Designing a nanobody against a bacterial HTH cro/C1-type domain-containing protein

The chemical problem at this site is a largely helical surface where acids, lysines and small nonpolar patches sit close together. A binder has to cover the nonpolar parts while giving partners to the charged groups it shields from water, and a charge that suits one residue may repel its neighbor.

The target, a bacterial HTH cro/C1-type domain-containing protein: MKDLNVAIDINKGMLGVINDMNELNFVDGIKTLNKLYGVTLKALARHTGINYSTLRCMCNTEDKCISNANCREAIQNLKVIYISK

The starting nanobody: QVQLQESGGGLVQAGGSLRLSCAASGRLFRYWAAGWFRQAPGKEREFVATVSSDGSSTVYADFVKGRFTLSRDNAKNMVYLQMNSLKPEDTAVYYCGAAPSRSPDIGPGEIDYWGQGTQVTVSS

This is the structural model for those sequences.
């Protein structure tokens, strides 16, 4: 990130995306975090528990490739890591 | 996932106007740039106009020459193309597209989701 104000704006957007994610928009959420907010697919794999290759497939094909239950678990993991209270 | 549905196409006389609408589903649409592209028979899909995710910046193809105005309403998940001073050359299927970018600098190759298209026919 290039300066503090840009970093703050990126973080706010990223948290908004994670809060808006659900199993119905999961692929869109992953794409948004990766392509728009710079969260690497390797970081997403680490934080969600989803294989890197599966996340890469999601981004390239629009196919979710995992169950709704696994999507909900992945979203909860992201919330714990990024949106703790 | 984001789904896009175009409407507002039809038959219109040259010099007339149409307003195209693109209705998006999904809460994440407001983070994505969106726009309109068109395809005449036998031609490649070409850029018409795109708008940033927050609606603050737009880019138009040179052939638009001020005749079209693009806007978006993120509260309603809508993108609109007001087309004025229509010419027979504007006859095409018009597609709404969305890309994971905040910036309106997107071409057809960067579009992840397309609508089904709406036909615009301009008679002389």
């Amino acid at each position: 990130m290039k300066d503090l104000n840009v970093a703050i704006d990126i973080n706010k957007g990223m948290l908004g995306v994670i809060n808006d994610m659900n199993e119905l928009n999961f692929v869109d959420g992953i794409k948004t975090l990766n392509k728009l907010y710079g969260v690497t697919l390797k970081a997403l794999a680490r934080h969600t528990g989803i294989n890197y290759s599966t996340l890469r497939c999601m981004c390239n094909t629009e196919d979710k490739c995992i169950s709704n239950a696994n999507c909900r678990e992945a979203i909860q993991n992201l919330k714990v890591i990024y949106i703790s209270k | 996932q984001v789904q896009l549905q175009e409407s507002g196409g039809g038959l219109v006389q040259a010099g007339g106007s149409l307003r195209l609408s693109c209705a998006a589903s999904g809460r994440l649409f407001r983070y994505w740039a969106a726009g309109w592209f068109r395809q005449a028979p036998g031609k490649e899909r070409e850029f018409v106009a795109t708008v940033s995710s927050d609606g603050s910046s737009t880019v138009y193809a040179d052939f638009v020459k001020g005749r079209f105005t693009l806007s978006r309403d993120n509260a309603k998940n809508m993108v609109y193309l007001q087309m004025n001073s229509l010419k027979p050359e504007d006859t095409a299927v018009y597609y709404c597209g969305a890309a994971p970018s905040r910036s309106p600098d997107i071409g057809p190759g960067e579009i992840d989701y397309w609508g089904q298209g709406t036909q615009v026919t301009v008679s002389s």

Numbering runs sequentially along each chain, with no antibody scheme. At the start, the nanobody's CDR1 loop lies along target residues from Gly16 to Thr32, its CDR3 loop meets Asp28, Lys31, Lys35, Leu36 and Glu62, and its N-terminus reaches Leu24, Asp28 and Glu62.

Every structure and binding outcome here is computed, and none is measured. Each design is built on the current lead and compared with it, and its mutations are kept only if it comes out ahead. Mutated positions always belong to the nanobody.

Design 1. With tyrosine in place of Arg27, tryptophan in place of Tyr31 and alanine in place of Pro100, the predicted outcome against the starting design is a loss. In CDR1, Arg27 rests against the target's Asp20, while Tyr31 touches Val17 and hydrogen-bonds to Asp20 and the Gly16 backbone. Pro100, in CDR3, leans on the target's Lys35. The variant cannot be placed reliably, and the blame cannot be divided among its mutations.

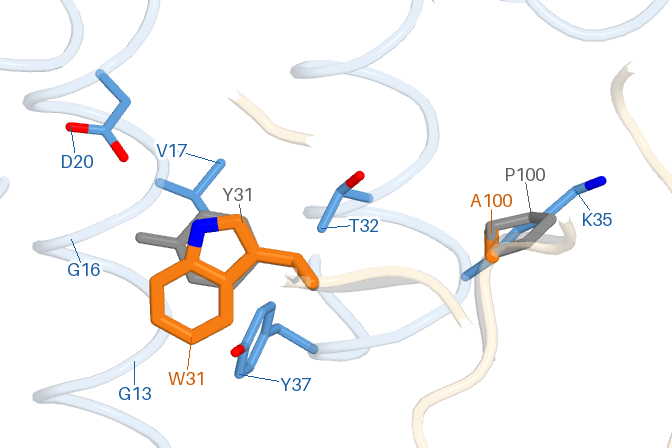
Tryptophan in place of Tyr31 and alanine in place of Pro100 near Gly16, Val17, Asp20 and Lys35, with old side chains gray, new ones orange and target residues blue. Here and below, any dashes link polar atoms that lie close in one sampled model; only those that persist from model to model count as bonds in the text.

Design 2. Bearing phenylalanine in place of Trp32, serine in place of Arg102 and proline in place of Gly107, the nanobody is predicted to bind less strongly. Trp32 of CDR1 lies against the target's Asp28 and Lys31 and hydrogen-bonds to Thr32. In CDR3, Arg102 touches the target's Leu36, and Gly107 has no lasting contact. The new pose is uncertain, and any of the mutations could be responsible.

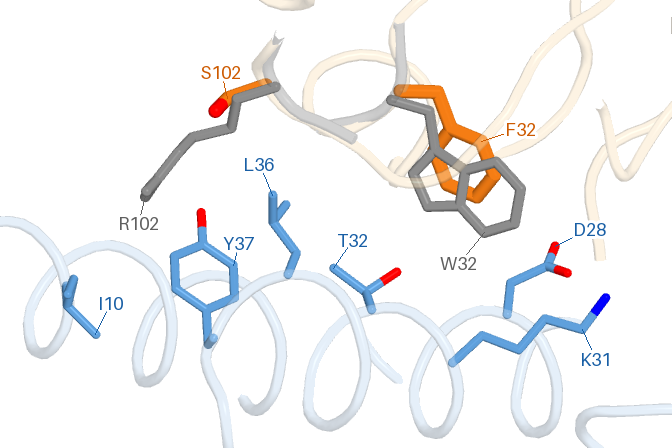
Phenylalanine in place of Trp32 and serine in place of Arg102, laid onto the earlier pose near the target's Asp28, Thr32 and Leu36.

Design 3. The nanobody is changed only by phenylalanine in place of Trp32, and what follows for modelled binding is impairment. No dependable pose emerges. Phenylalanine is still aromatic, but it is smaller and lacks the indole NH, so lost surface and a lost hydrogen bond to the target's Thr32 are both plausible causes.

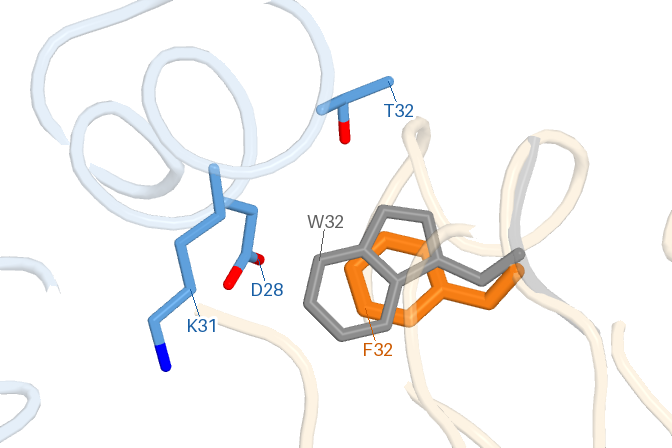
Phenylalanine in place of Trp32, beside the target's Asp28, Lys31 and Thr32.

Design 4. Asparagine in place of Asp112 gives a better predicted binder, which becomes the current lead. This CDR3 aspartate forms salt bridges with the target's Lys31 and Lys35, whereas asparagine only grazes Lys31 and Glu62. The nanobody's Leu28 picks up the target's Val17, but Val2, Trp32 and Pro100 each give up a contact. These changes do not readily explain the gain.

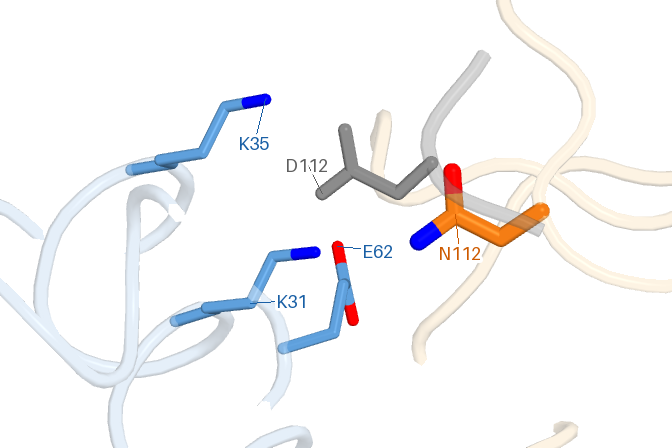
Asparagine in place of Asp112, near the target's Lys31, Lys35 and Glu62.

Design 5. Consider isoleucine in place of Arg27, proline in place of Ser101 and glycine in place of Tyr113, which together worsen predicted binding sharply. In the current lead, Arg27 forms a salt bridge with the target's Asp20 and a hydrogen bond to the Asn19 backbone. In CDR3, Ser101 skims the target's Leu36 and Tyr113 hydrogen-bonds to Asp28. The model finds no clear placement, perhaps because the side chains serving both acids are removed at once.

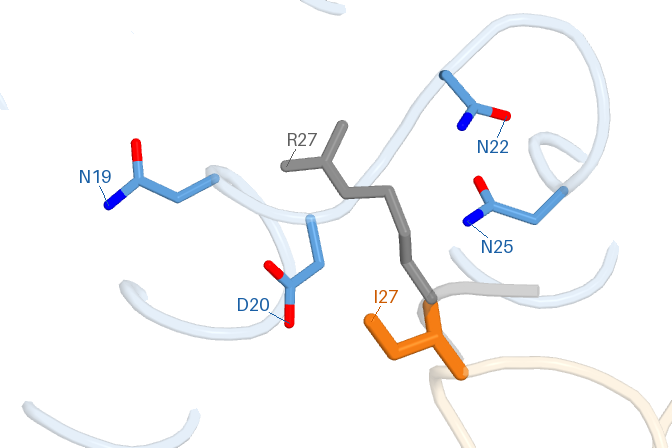
Isoleucine in place of Arg27, near the target's Asn19 and Asp20.

Design 6. All told, the variant with proline in place of Arg102 is expected to bind much more weakly. Here the arginine lies across the target's Leu36 and Tyr37 and hydrogen-bonds to the Leu36 backbone. Proline has no hydrogen to donate and restricts the loop, which may matter in this background, though the pose is too uncertain to say.

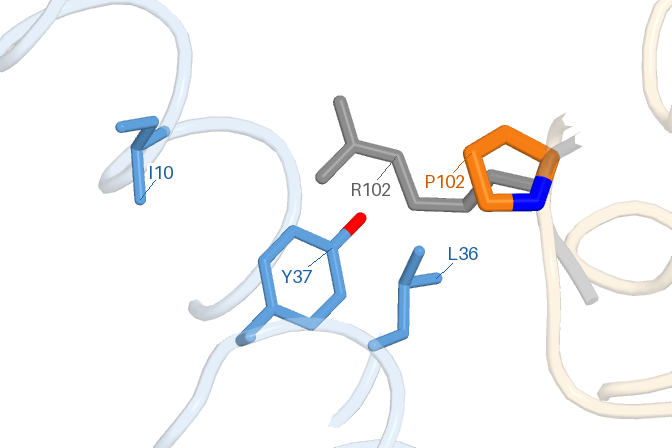
Proline in place of Arg102, near the target's Leu36 and Tyr37.

Design 7. For valine in place of Tyr31, lysine in place of Arg102 and valine in place of Asn112, the computed outcome is a large loss, with no trustworthy pose. Lysine keeps the charge beside the target's Leu36, and Asn112 has little contact to lose. That makes position 31 a suspect, since valine cannot reproduce tyrosine's hydrogen bonds to Gly16 and Asp20, but this design does not isolate it.

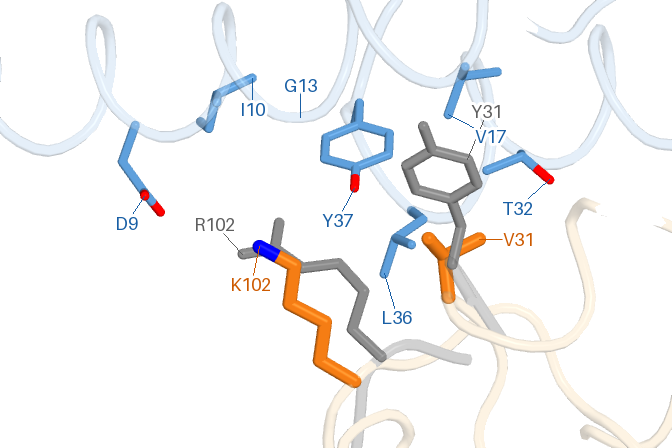
Valine in place of Tyr31 and lysine in place of Arg102, near the target's Val17, Leu36 and Tyr37.

Design 8. Carrying leucine in place of Trp32, the nanobody binds far less strongly in the prediction and has no well-defined position. The tryptophan sits against the target's Asp28 and hydrogen-bonds to Thr32. Taken with the phenylalanine result, this suggests that hydrophobicity alone is not enough here.

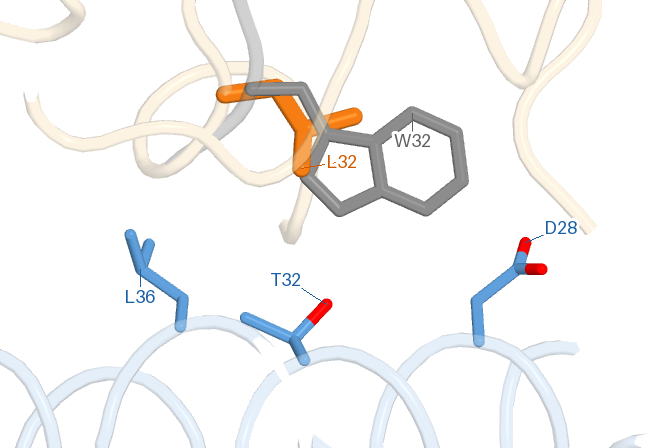
Leucine in place of Trp32, near the target's Asp28, Thr32 and Leu36.

Design 9. The nanobody takes lysine in place of Arg30, proline in place of Arg102 and arginine in place of Tyr113. Predicted binding is enhanced, and all three mutations pass into the current lead. Lys30, in CDR1, preserves a salt bridge with the target's Asp20, and Pro102 keeps contact with Leu36 only. Arg113 trades tyrosine's hydrogen bond for salt bridges with Asp28 and Glu62, despite the like charge of nearby Lys31. The nanobody's Gln1 and Val2 also engage Asp28 and its Pro100 reaches Thr32, while its Leu28 leaves Val17. Since proline alone fares badly in design 6, the accompanying mutations appear to change its effect. Arg113 is a plausible contributor, but is not tested alone.

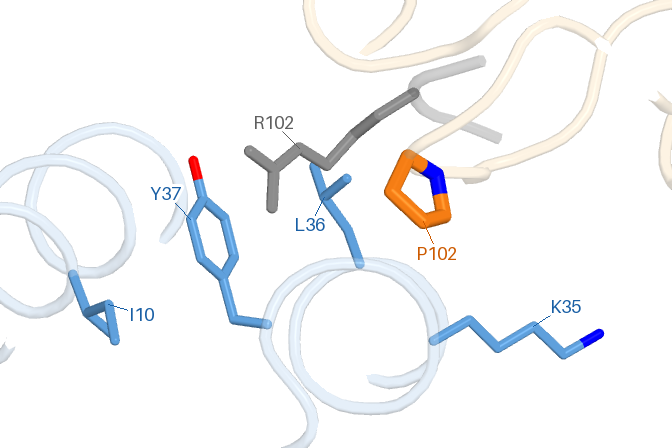
Proline in place of Arg102, near the target's Lys35, Leu36 and Tyr37.

Design 10. Glycine in place of Ser53 makes a better binder in the model and joins the current lead. Neither residue at this CDR2 position holds a steady contact with the target, so the contacts offer no explanation. An indirect effect on loop shape is possible.

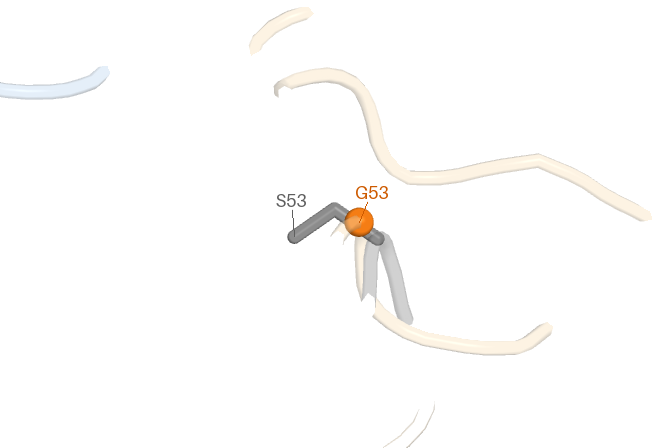
Glycine in place of Ser53, with no target residue close enough to draw.

Design 11. Take leucine in place of Trp32, phenylalanine in place of Pro102 and glutamine in place of Asn112, a set that greatly worsens expected binding. The pose is unresolved. Pro102's contact with the target's Leu36 and Asn112's light touch on Lys31 and Lys35 are both at stake. However, Leu32 is already very costly alone in design 8, so little can be inferred about the other two.

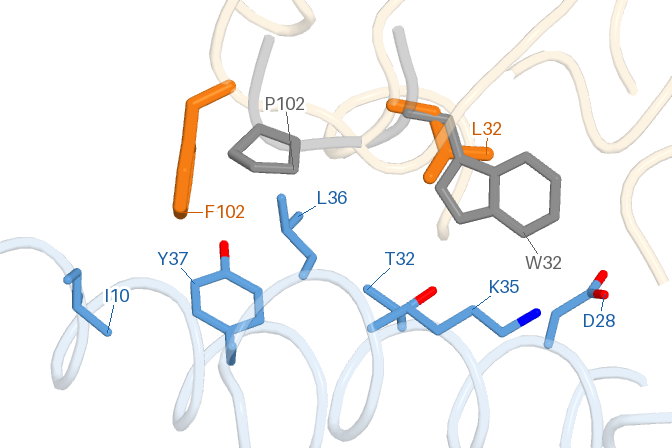
Phenylalanine in place of Pro102 and leucine in place of Trp32, near the target's Asp28, Thr32 and Leu36.

Design 12. Overall, the variant with glycine in place of Ser56, leucine in place of Ile106 and aspartate in place of Asn112 is predicted to bind more strongly, and it becomes the current lead. Positions 56 (CDR2) and 106 (CDR3) make no steady target contact before or after. Asp112 restores the salt bridges to the target's Lys31 and Lys35, though it sits near the like-charged Glu62. This reverses design 4, perhaps because the new neighbor Arg113 now offsets Glu62, but the two other mutations may equally account for the gain.

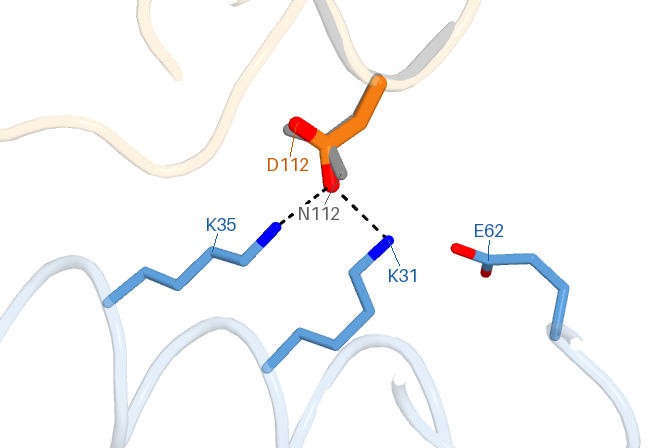
Aspartate in place of Asn112, near the target's Lys31, Lys35 and Glu62.

Design 13. For tyrosine in place of Asp112, the predicted result against the current lead is a loss. Tyrosine lies against the target's Lys31 and Glu62 and hydrogen-bonds to both, but the salt bridges to Lys31 and Lys35 are gone. In this background, charge pairing seems worth more than the added ring.

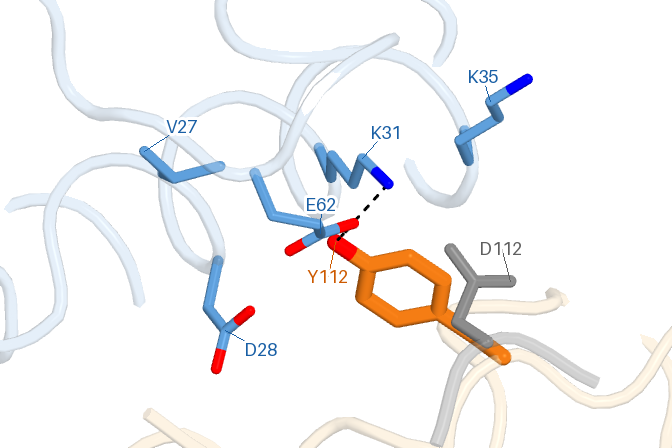
Tyrosine in place of Asp112, among the target's Lys31, Lys35 and Glu62.

Design 14. With methionine in place of Tyr31, the nanobody is computed to bind far less strongly. Methionine still covers the target's Gly16 and Val17, but loses tyrosine's hydrogen bonds to their backbones and all contact with Asp20. The nanobody's Leu28 also comes off Asp20. Nonpolar coverage alone appears insufficient at this spot.

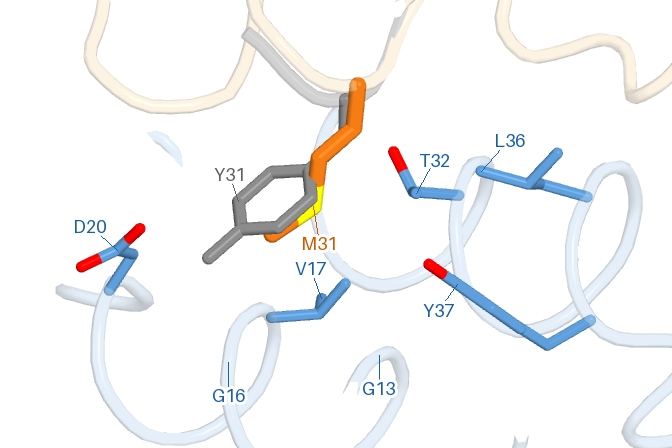
Methionine in place of Tyr31, near the target's Gly16, Val17 and Asp20.

Design 15. The mutations are tyrosine in place of Pro100, serine in place of Pro102 and leucine in place of Arg113, and what follows is a severe impairment of predicted binding. Tyr100 gains a hydrogen bond to the target's Asp28 and stays against Lys31 and Lys35, but loses Thr32. Ser102 only brushes Leu36. Leu113 has no steady contact, so the bridges to Asp28 and Glu62 vanish, and the nanobody's Asp112 loses its bridge to Lys31. The dismantled charge network is a likely cause, though no single mutation is isolated.

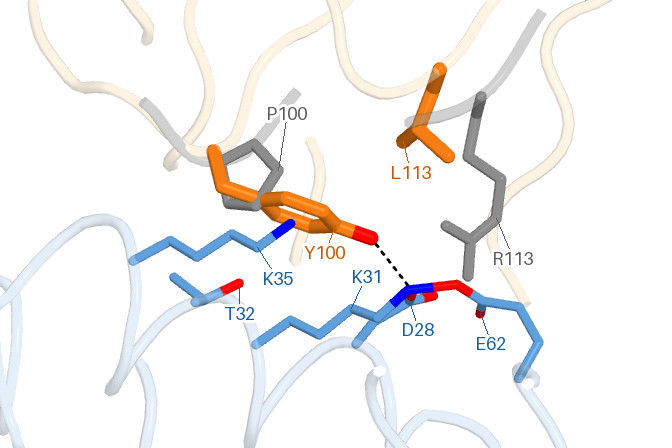
Tyrosine in place of Pro100 and leucine in place of Arg113, near the target's Asp28, Lys31, Lys35 and Glu62.

Design 16. Glutamate in place of Asp112 brings essentially no change in predicted binding, so aspartate stays. The longer acid keeps the salt bridges to the target's Lys31 and Lys35, rests against Lys31 and remains near Glu62. The flexible lysines can presumably accommodate either length.

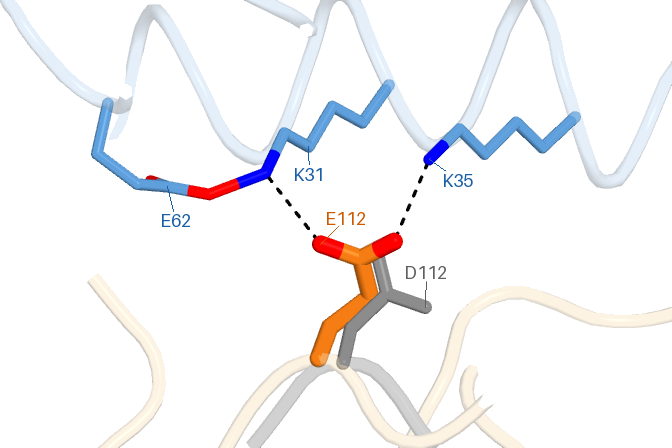
Glutamate in place of Asp112, near the target's Lys31, Lys35 and Glu62.

Design 17. Consider lysine in place of Arg27, which leaves modelled binding about where it is and is not kept. Lysine still lies against the target's Asp20 but does not form arginine's salt bridge. That bridge may be dispensable because the nanobody's Lys30 and Tyr31 also serve Asp20.

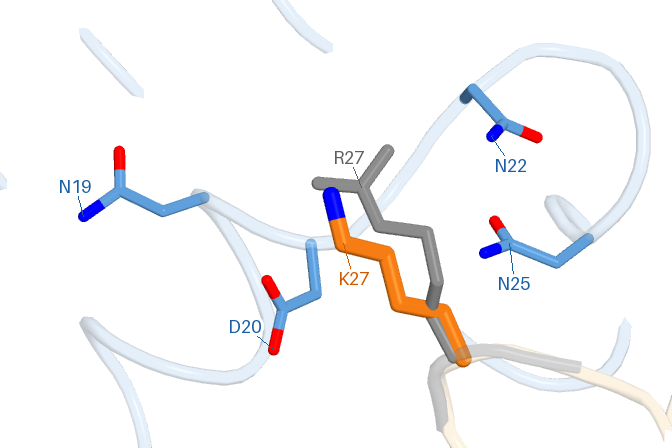
Lysine in place of Arg27, near the target's Asn19 and Asp20.

Design 18. On balance, the variant with glutamine in place of Tyr31 is predicted to bind much more weakly, and its placement is unreliable. Glutamine can hydrogen-bond, but lacks the ring that covers the target's Gly16 and Val17 and holds a hydroxyl toward Asp20. Alongside methionine, it suggests that this position needs tyrosine's shape and polarity together.

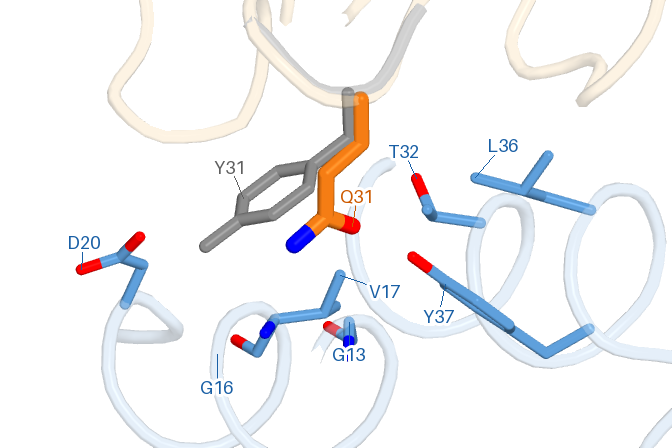
Glutamine in place of Tyr31, laid onto the earlier pose near the target's Gly16, Val17 and Asp20.

The best overall is design 12: QVQLQESGGGLVQAGGSLRLSCAASGRLFKYWAAGWFRQAPGKEREFVATVSGDGGSTVYADFVKGRFTLSRDNAKNMVYLQMNSLKPEDTAVYYCGAAPSPSPDLGPGEIDRWGQGTQVTVSS

It differs from the start by carrying Lys30, Gly53, Gly56, Pro102, Leu106 and Arg113. Its predicted binding is far better than the starting design's, though confidence in the modelled interface is only moderate.

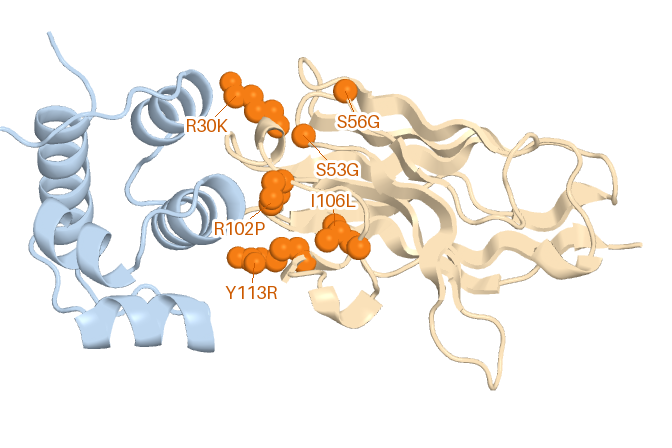
The whole final complex, with the target pale blue, the nanobody pale orange and the side chains that differ from the start as orange spheres.

What the predictions favor, above all, is a pair of CDR1 aromatics that also hydrogen-bond: Tyr31 against the target's Gly16, Val17 and Asp20, and Trp32 against Asp28 and Thr32. Every design that replaces either one fares worse. Around the target's Asp20, the favored designs keep Leu28 and positive side chains at positions 27 and 30, with arginine and lysine about equal at 27.

In CDR3, the predictions favor Arg113 facing the target's Asp28 and Glu62 and, in that setting, either acid at 112 facing Lys31 and Lys35. Prolines at 100 and 102 supply compact contact along the stretch from Lys31 to Leu36, although Pro102 is favored only in combination. Glycine at 53 helps for reasons the contacts do not show. The things to avoid are smaller substitutes for the two aromatics, tyrosine in place of the acid at 112, and mutation sets that strip away the partners of the target's charged residues.